# Fitting a minibinder to a winged helix-turn-helix regulator

This site poses a mixed chemical problem: a binder has to cover exposed nonpolar side chains on several helices while accommodating the polar and charged groups around them. The target is a winged helix-turn-helix transcriptional regulator from Streptomyces, and the starting design is a three-helix minibinder of 71 residues.

Target sequence: MTPKVLTSTLRALEREGLLTRSMYPTVPPRVEYRLTGLGREVGGLLQSITDWSQANITAIQSARRDFDERTARLAEDAVEPARPTEERFTRPG

Starting binder: DDPEVLEAFKNMSKKERRRMRRKRRPWYLFFDILAYGNPEYRKEYYRLYETFFALAFAIFIVKALEKKEEQ

Folding the sequences together gives this model.
Amino acid sequence: MTPKVLTSTLRALEREGLLTRSMYPTVPPRVEYRLTGLGREVGGLLQSITDWSQANITAIQSARRDFDERTARLAEDAVEPARPTEERFTRPG
Amino acid sequence: DDPEVLEAFKNMSKKERRRMRRKRRPWYLFFDILAYGNPEYRKEYYRLYETFFALAFAIFIVKALEKKEEQ
């Protein structure tokens, strides 16, 4: 995340009504950011995705390992050539 | 553009930076689950992952600024 990406994201959220940006004529001038009700709802959805992923990451990884292990054993027992160049999707965090 | 936003970004504590780094992995996993394991969607999932993380991070910054303003 860079400052440029942060700024453009905040402008997009303002444009879509997910936050408000208010300027106050103080010395020095002050800018106030607030989430709208819609912005808080989106934040809740994003938080729910994060919470679900964190709660279930171990179970999901175990299920994937079990599936891959079973599939590899079935391929060995079948004595059938596997398709070349099939890659597992993996992204480091 | 907005000095308060840039300052909040620069002054994230070690704890807050660690928390945000840990949040990247659950987002990556979520989109990996949705990917059907299809390599043809790999680039699209990376873009979606980056977009949703940017949204979550921006909302985090706004919440931090709201708390500061309420002091």

All structures and binding effects here are computed, not measured, and may be mistaken. Each mutant is made from and compared with the current lead, initially the starting design, and its mutations carry forward only if it becomes the lead.

## 1. L65→K

Binder L65, in helix 3, rests against target Y33. With lysine here, the design ranks lower. No reliable bound arrangement emerges, but a charged side chain is probably a poor substitute for leucine's nonpolar cover of the ring.

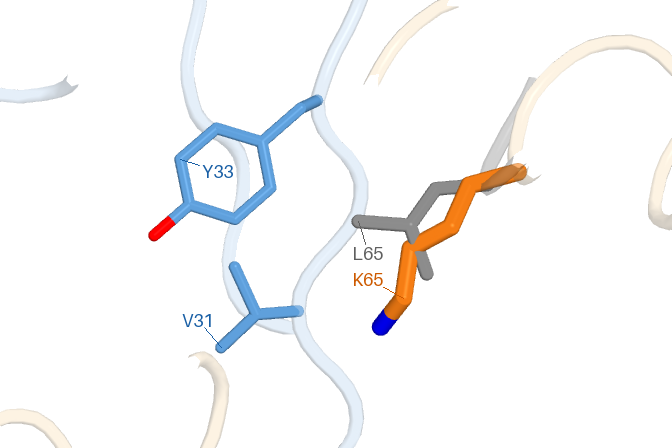
Binder L65→K beside target V31 and Y33, with the old side chain gray, the new one orange and target residues blue. These views use one predicted model apiece and draw its polar contacts as dashes; the text follows the consensus of the predictions, so the two can differ.

## 2. F57→V and E69→A

In helix 3, binder F57 touches target M1 and L6, while binder E69 lies against the like-charged target E32. The pair is predicted to be harmless, and the lead stays unchanged. The valine reaches only target M1, and the alanine grazes target E32. Lost packing may offset relieved repulsion, or both effects may be small.

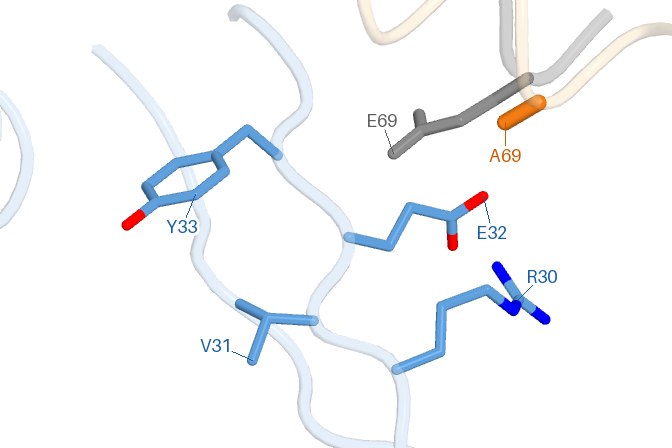
Binder E69→A with target R30, V31, E32 and Y33.

## 3. R22→H and E66→D

Binder R22, in helix 2, has no lasting target contact. Binder E66, in helix 3, touches target R34, hydrogen-bonds to the target L35 backbone and forms a salt bridge with target R40. This mutant is a far poorer predicted binder, with no dependable placement. Aspartate may be too short to reach those partners, though the histidine could also contribute.

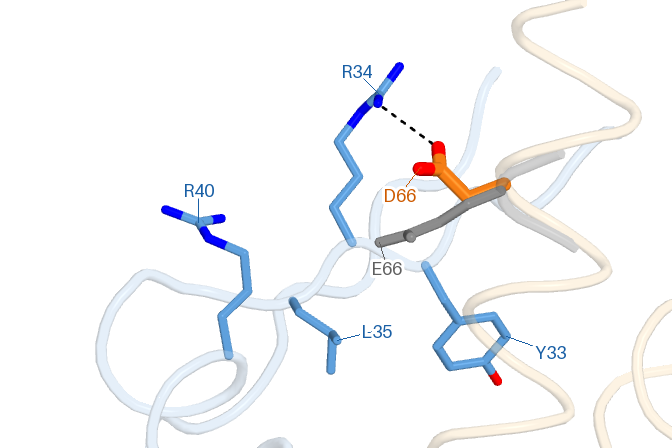
Binder E66→D with target Y33, R34, L35 and R40.

## 4. P26→N and L29→F

In helix 2, binder P26 touches target Q54 and makes a backbone hydrogen bond to target S53, while binder L29 meets target I57. The mutant ranks higher and becomes the current lead.

The asparagine keeps the backbone bond, lies against target T50, S53 and Q54, and hydrogen-bonds to that glutamine. The phenylalanine spans target S53, I57 and I60, and binder K23 gains a hydrogen bond to target Q47. An amide plausibly suits the polar stretch of this target helix, and a broad ring its isoleucines, but their contributions cannot be separated.

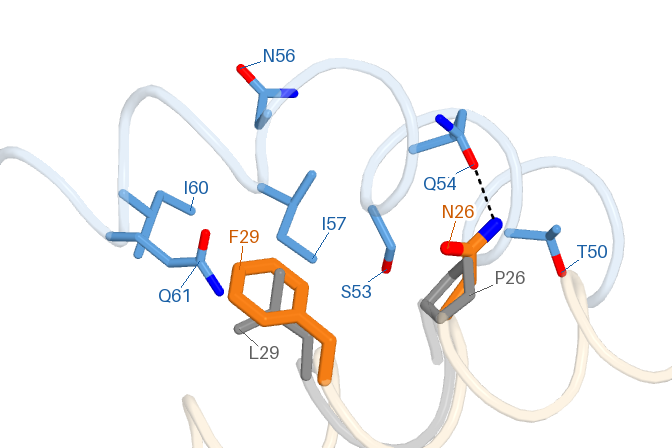
Binder P26→N and L29→F with target T50, S53, Q54, I57 and I60.

## 5. K23→Q and A58→K

Binder K23, in helix 2, hydrogen-bonds to target Q47 and touches target T50. Binder A58, in helix 3, sits against target T9 and L10. Together the mutations are predicted to be very harmful, and the complex cannot be modelled with confidence. Forcing a long, charged residue into a methyl group's space is a likely cause, although it is not tested alone.

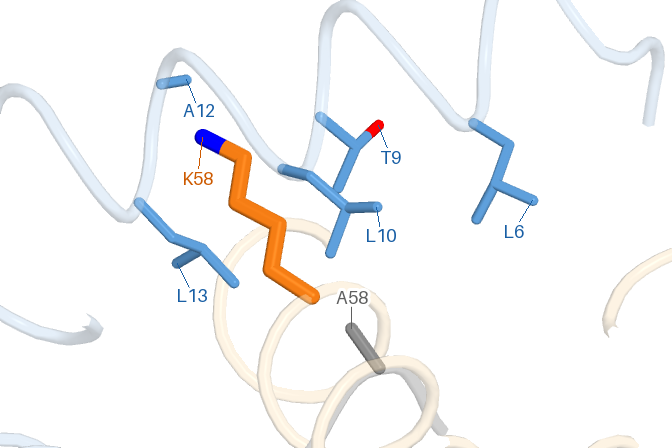
Binder A58→K with target L6, T9, L10 and L13.

## 6. K10→E

Binder K10, in helix 1, makes no persistent contact with the target. Reversing its charge gives a better predicted binder, which takes over as the current lead. The glutamate has no regular partner either, so contacts do not explain the gain. Longer-range electrostatics or an effect within the binder is possible.

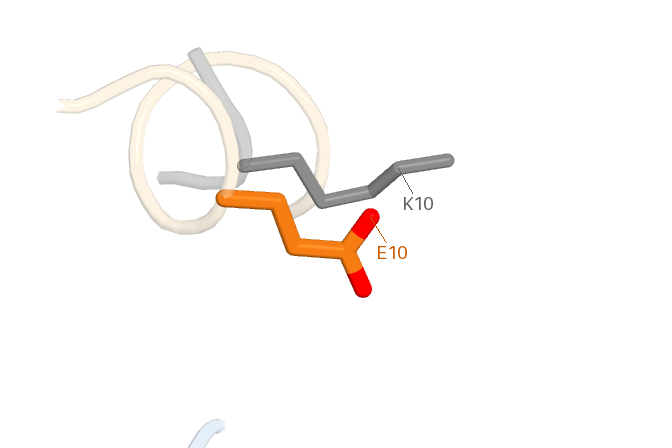
Binder K10→E, with no target residue near enough to draw.

## 7. R24→V and E70→K

Neither binder R24 (helix 2) nor binder E70 (helix 3) steadily touches the target in the current lead, though the glutamate paired with target R34 at the start. The mutant ranks far lower. Neither replacement engages the target. Binder F52 gains target I49, binder F53 gains target M1, and binder F9 loses target T2, shifts that do not readily explain so large a drop.

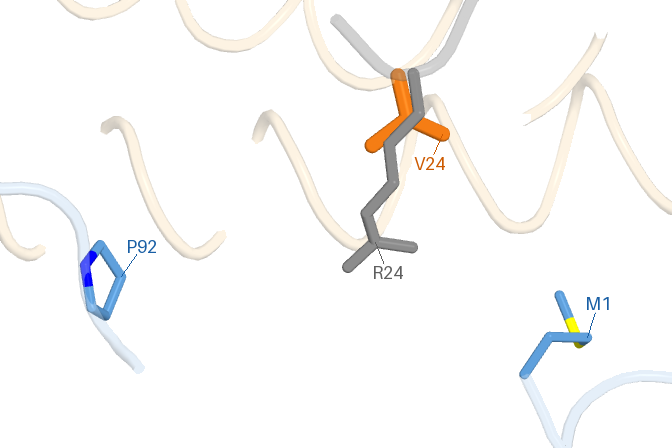
Binder R24→V with target M1 and P92.

## 8. I59→L

Binder I59, in helix 3, fits against target L35 and G43. Swapping it for its isomer is predicted to be harmful. Leucine meets target L13 instead. Binder L55 and E66 add contacts, but binder F9 loses target T2 and binder Y36 loses target R64. Side-chain branching seems to matter here, beyond hydrophobicity.

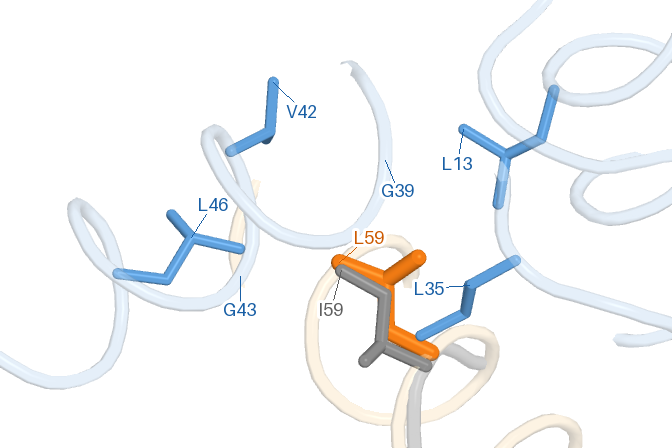
Binder I59→L with target L13, L35, V42 and G43.

## 9. A54→E

Binder A54, in helix 3, only brushes target M1, V5 and T9. The glutamate mutant ranks about level and is not kept. The longer side chain settles against target M1 and V5, and binder L55 gains target V42 and L46, while binder Y36 loses target R64. There appears to be room here, with little reward for filling it this way.

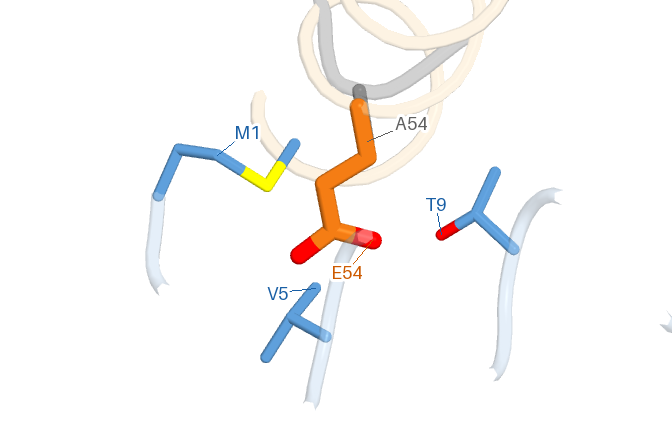
Binder A54→E with target M1, V5 and T9.

## 10. R24→E and F53→M

Binder R24 has no regular target partner, and binder F53, in helix 3, just skims target M1. The result is a poorer predicted binder. Both replacements stay similarly detached, and binder F52 gains target I49, leaving the decline unexplained. Both mutants lacking binder R24 fare worse, hinting at an indirect role, but each carries a second mutation.

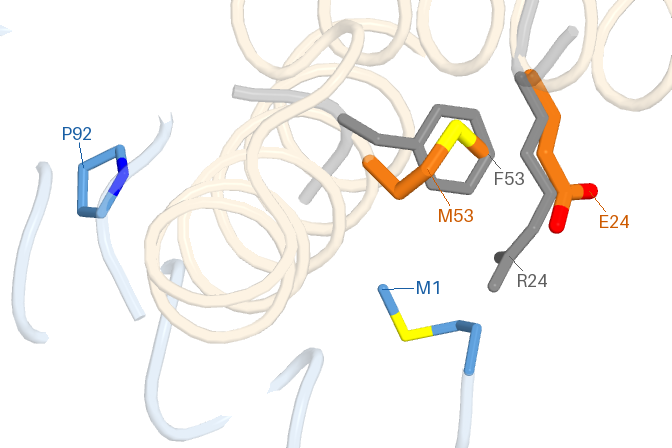
Binder F53→M and R24→E with target M1 and P92.

## 11. E4→S and A54→K

Binder E4, in helix 1, hydrogen-bonds to the backbone of target V31, and binder A54 lightly touches target M1, V5 and T9. This combination ranks much lower. Serine loses the hydrogen bond, lysine lies against target M1 and V5, and binder Y36 loses target R64. Since glutamate is tolerated at binder position 54, the lost bond or the more positive charge is a likelier cause than bulk.

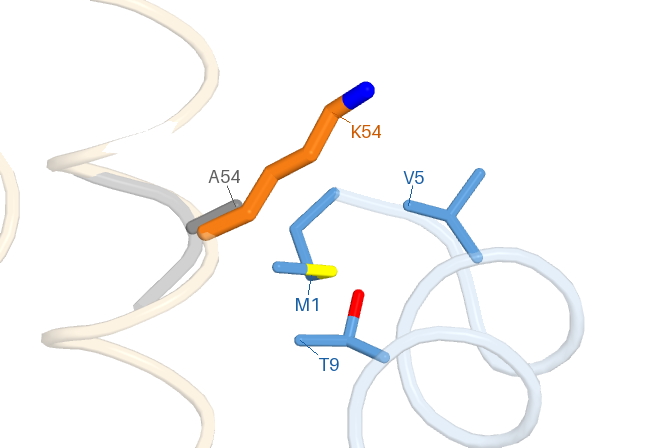
Binder A54→K with target M1, V5 and T9.

## 12. D32→N and A58→K

Binder D32, in helix 2, forms a salt bridge with target R64, and binder A58 nestles against target T9 and L10. The mutant is a much poorer predicted binder and has no trustworthy bound model. Neutralizing the aspartate may cost something, but a second steep fall with A58→K adds to the suspicion that lysine does not fit.

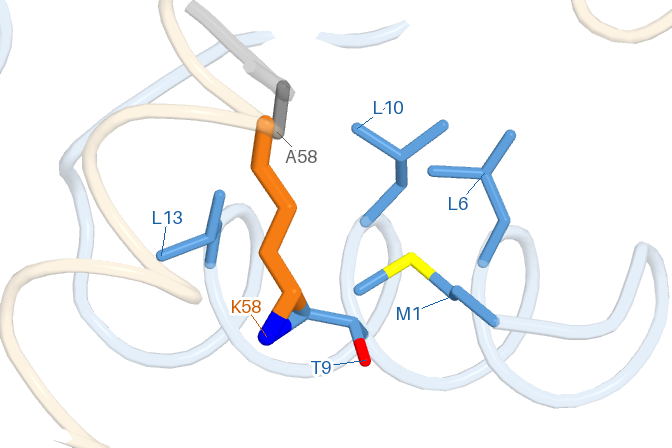
Binder A58→K with target M1, L6, T9, L10 and L13.

## 13. V5→A and N26→Y

Binder V5, in helix 1, contacts target L6, L10 and Y33. Binder N26 hydrogen-bonds with target T50, S53 and Q54. Changing both is predicted to be strongly harmful. Alanine scarcely reaches the valine's partners, while tyrosine adds target I57 but keeps only the backbone hydrogen bond to target S53. Binder D2, Y36 and A58 also shed contacts. Either the thinner packing or the lost hydrogen bonds could be responsible.

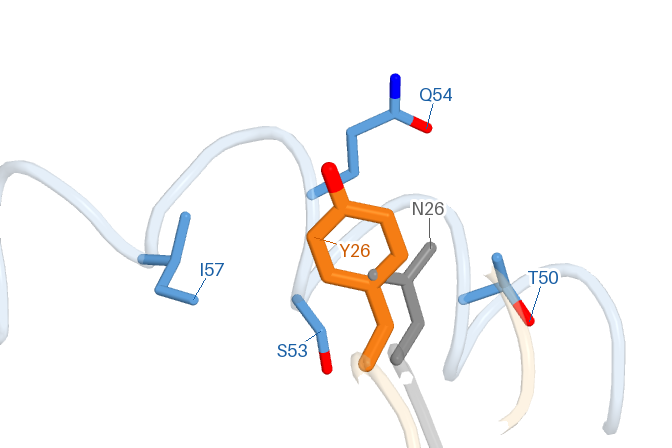
Binder N26→Y with target T50, S53, Q54 and I57.

## 14. L55→K and F57→E

In helix 3, binder L55 touches target L13, and binder F57 covers target M1 and L6. With both charged, the design ranks lower. Lysine runs along target T9 and L13, and glutamate retains only target M1. Despite gains elsewhere, binder V5 loses target L6 and binder F9 loses target T2 and P3. The charges probably disturb this largely nonpolar patch.

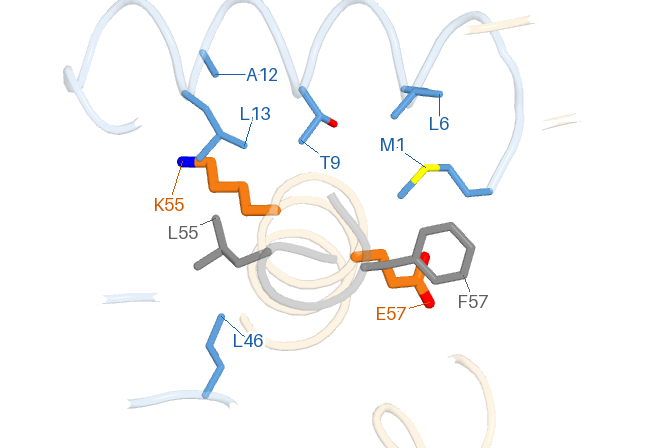
Binder L55→K and F57→E with target M1, L6, T9 and L13.

## 15. R25→Q and A58→E

Binder R25, in helix 2, grazes target Q54, while binder A58 abuts target T9 and L10. The mutant ranks far below the current lead, and its position on the target is uncertain. R25→Q cannot be excluded as a cause, but binder position 58 seems to reject long side chains of either charge.

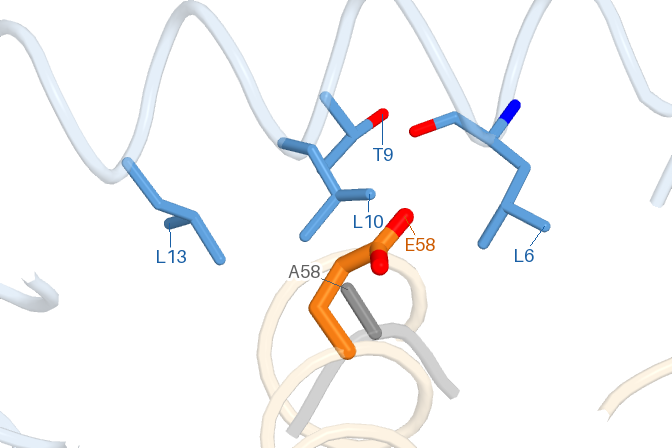
Binder A58→E with target L6, T9, L10 and L13.

## 16. F9→S

The ring of binder F9, in helix 1, covers target M1, T2, P3 and L6. Serine makes this a far poorer predicted binder. Only a glancing contact with target L6 remains, and a restored salt bridge between binder E70 and target R34 does not compensate. The ring likely anchors the binder at the target's N-terminus.

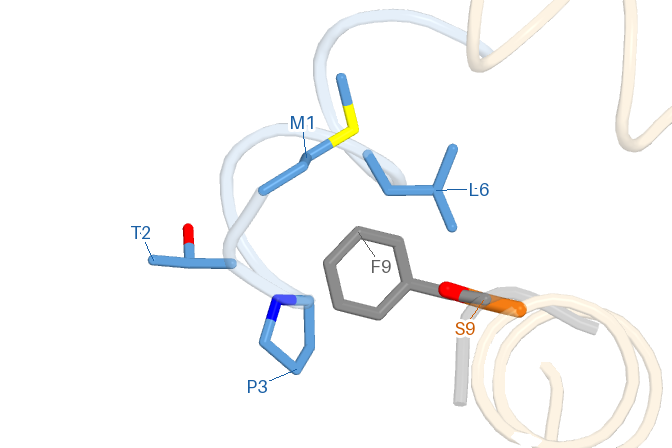
Binder F9→S with target M1, T2, P3 and L6.

## 17. A58→T

Binder A58, against target T9 and L10, now changes alone. Threonine is predicted to be harmful. It touches target L6, T9, L10 and L13, but binder D2 loses its salt bridge to target R21, and binder I61 and L65 lose target L6 and Y33, respectively. Even modest extra bulk may wedge the surfaces apart.

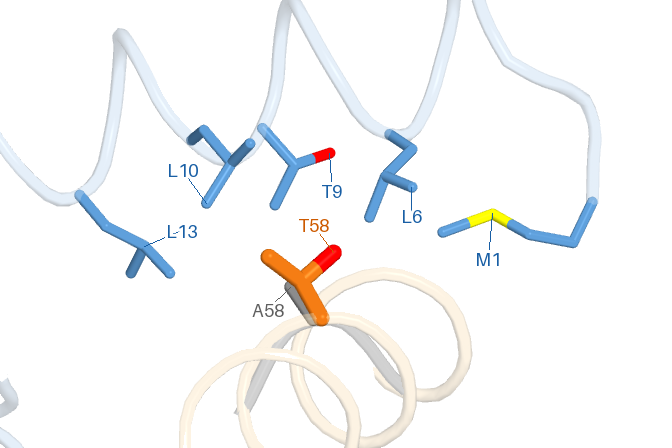
Binder A58→T with target L6, T9, L10 and L13.

## 18. Y36→Q and A58→Y

Binder Y36, in helix 2, leans on target R64 and hydrogen-bonds to target D68, while binder A58 faces target T9 and L10. The double mutant ranks much lower, with no convincing bound structure. Crowding would fit every replacement at binder position 58, though removing binder Y36 may add to the cost.

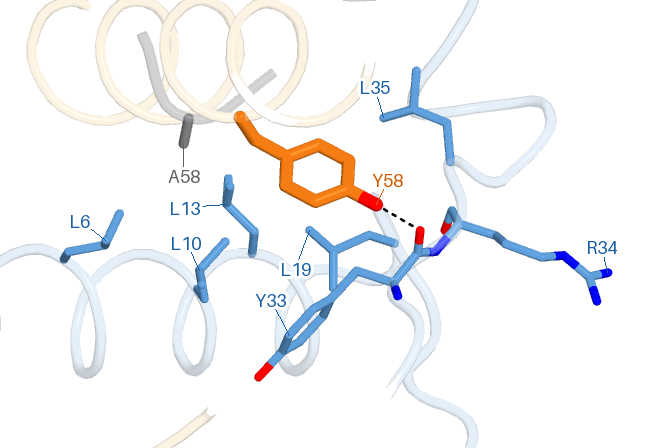
Binder A58→Y with target L6, L10, L13, Y33 and L35.

## 19. L6→I and W27→L

Binder L6, in helix 1, touches target P3, and binder W27, in helix 2, spreads over target L46, I49 and T50. The pair is predicted to be helpful, and this mutant becomes the current lead. Isoleucine hardly reaches target P3, and leucine keeps only target T50. However, binder F52 gains target I49, and binder L55 gains target V42 and L46. Removing the bulky indole may let helix 3 settle closer, but these contacts also appear in mutants that do not improve, and neither mutation is tested alone.

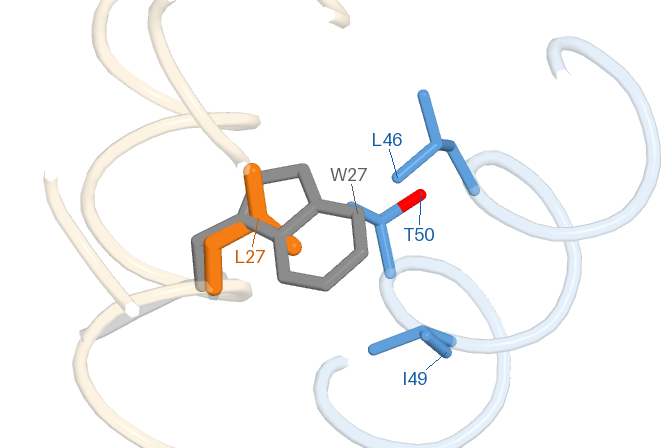
Binder W27→L with target L46, I49 and T50.

## The final design

The best design overall carries L6→I, K10→E, P26→N, W27→L and L29→F. It is a far better predicted binder than the start, and its interface is modelled with confidence.

Final binder: DDPEVIEAFENMSKKERRRMRRKRRNLYFFFDILAYGNPEYRKEYYRLYETFFALAFAIFIVKALEKKEEQ

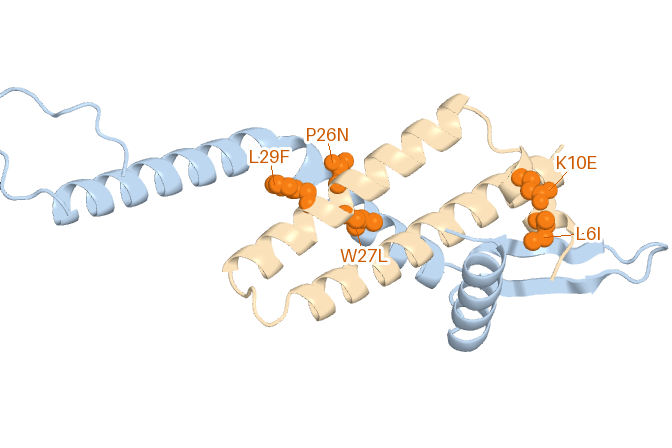
The final complex, with the target pale blue, the binder pale orange and side chains that differ from the start as orange spheres.

## What this target wants from a binder

The predictions favor a closely fitted nonpolar surface against the target's first helix. Single mutations give the clearest evidence: a large ring at binder F9, a very small side chain at binder A58, isoleucine over leucine at binder I59, and nonpolar binder L65 on nearby target Y33. Paired mutations suggest keeping binder V5 and L55 hydrophobic too.

Along the target helix bearing T50 to I60, the favored combination is a hydrogen-bonding amide at binder N26 and an aromatic ring at binder F29, with leucine at binder position 27 favored alongside L6→I. Around the edge, the best model has acidic binder D2, D32 and E66 paired with target R21, R64 and R40, respectively, and binder E4 bonded to the target V31 backbone. Away from the interface, glutamate is preferred to lysine at binder position 10.

The predictions argue against enlarging binder A58, stripping the ring from binder F9, putting charges into the nonpolar patch and, less certainly, shortening binder E66 or replacing binder R24.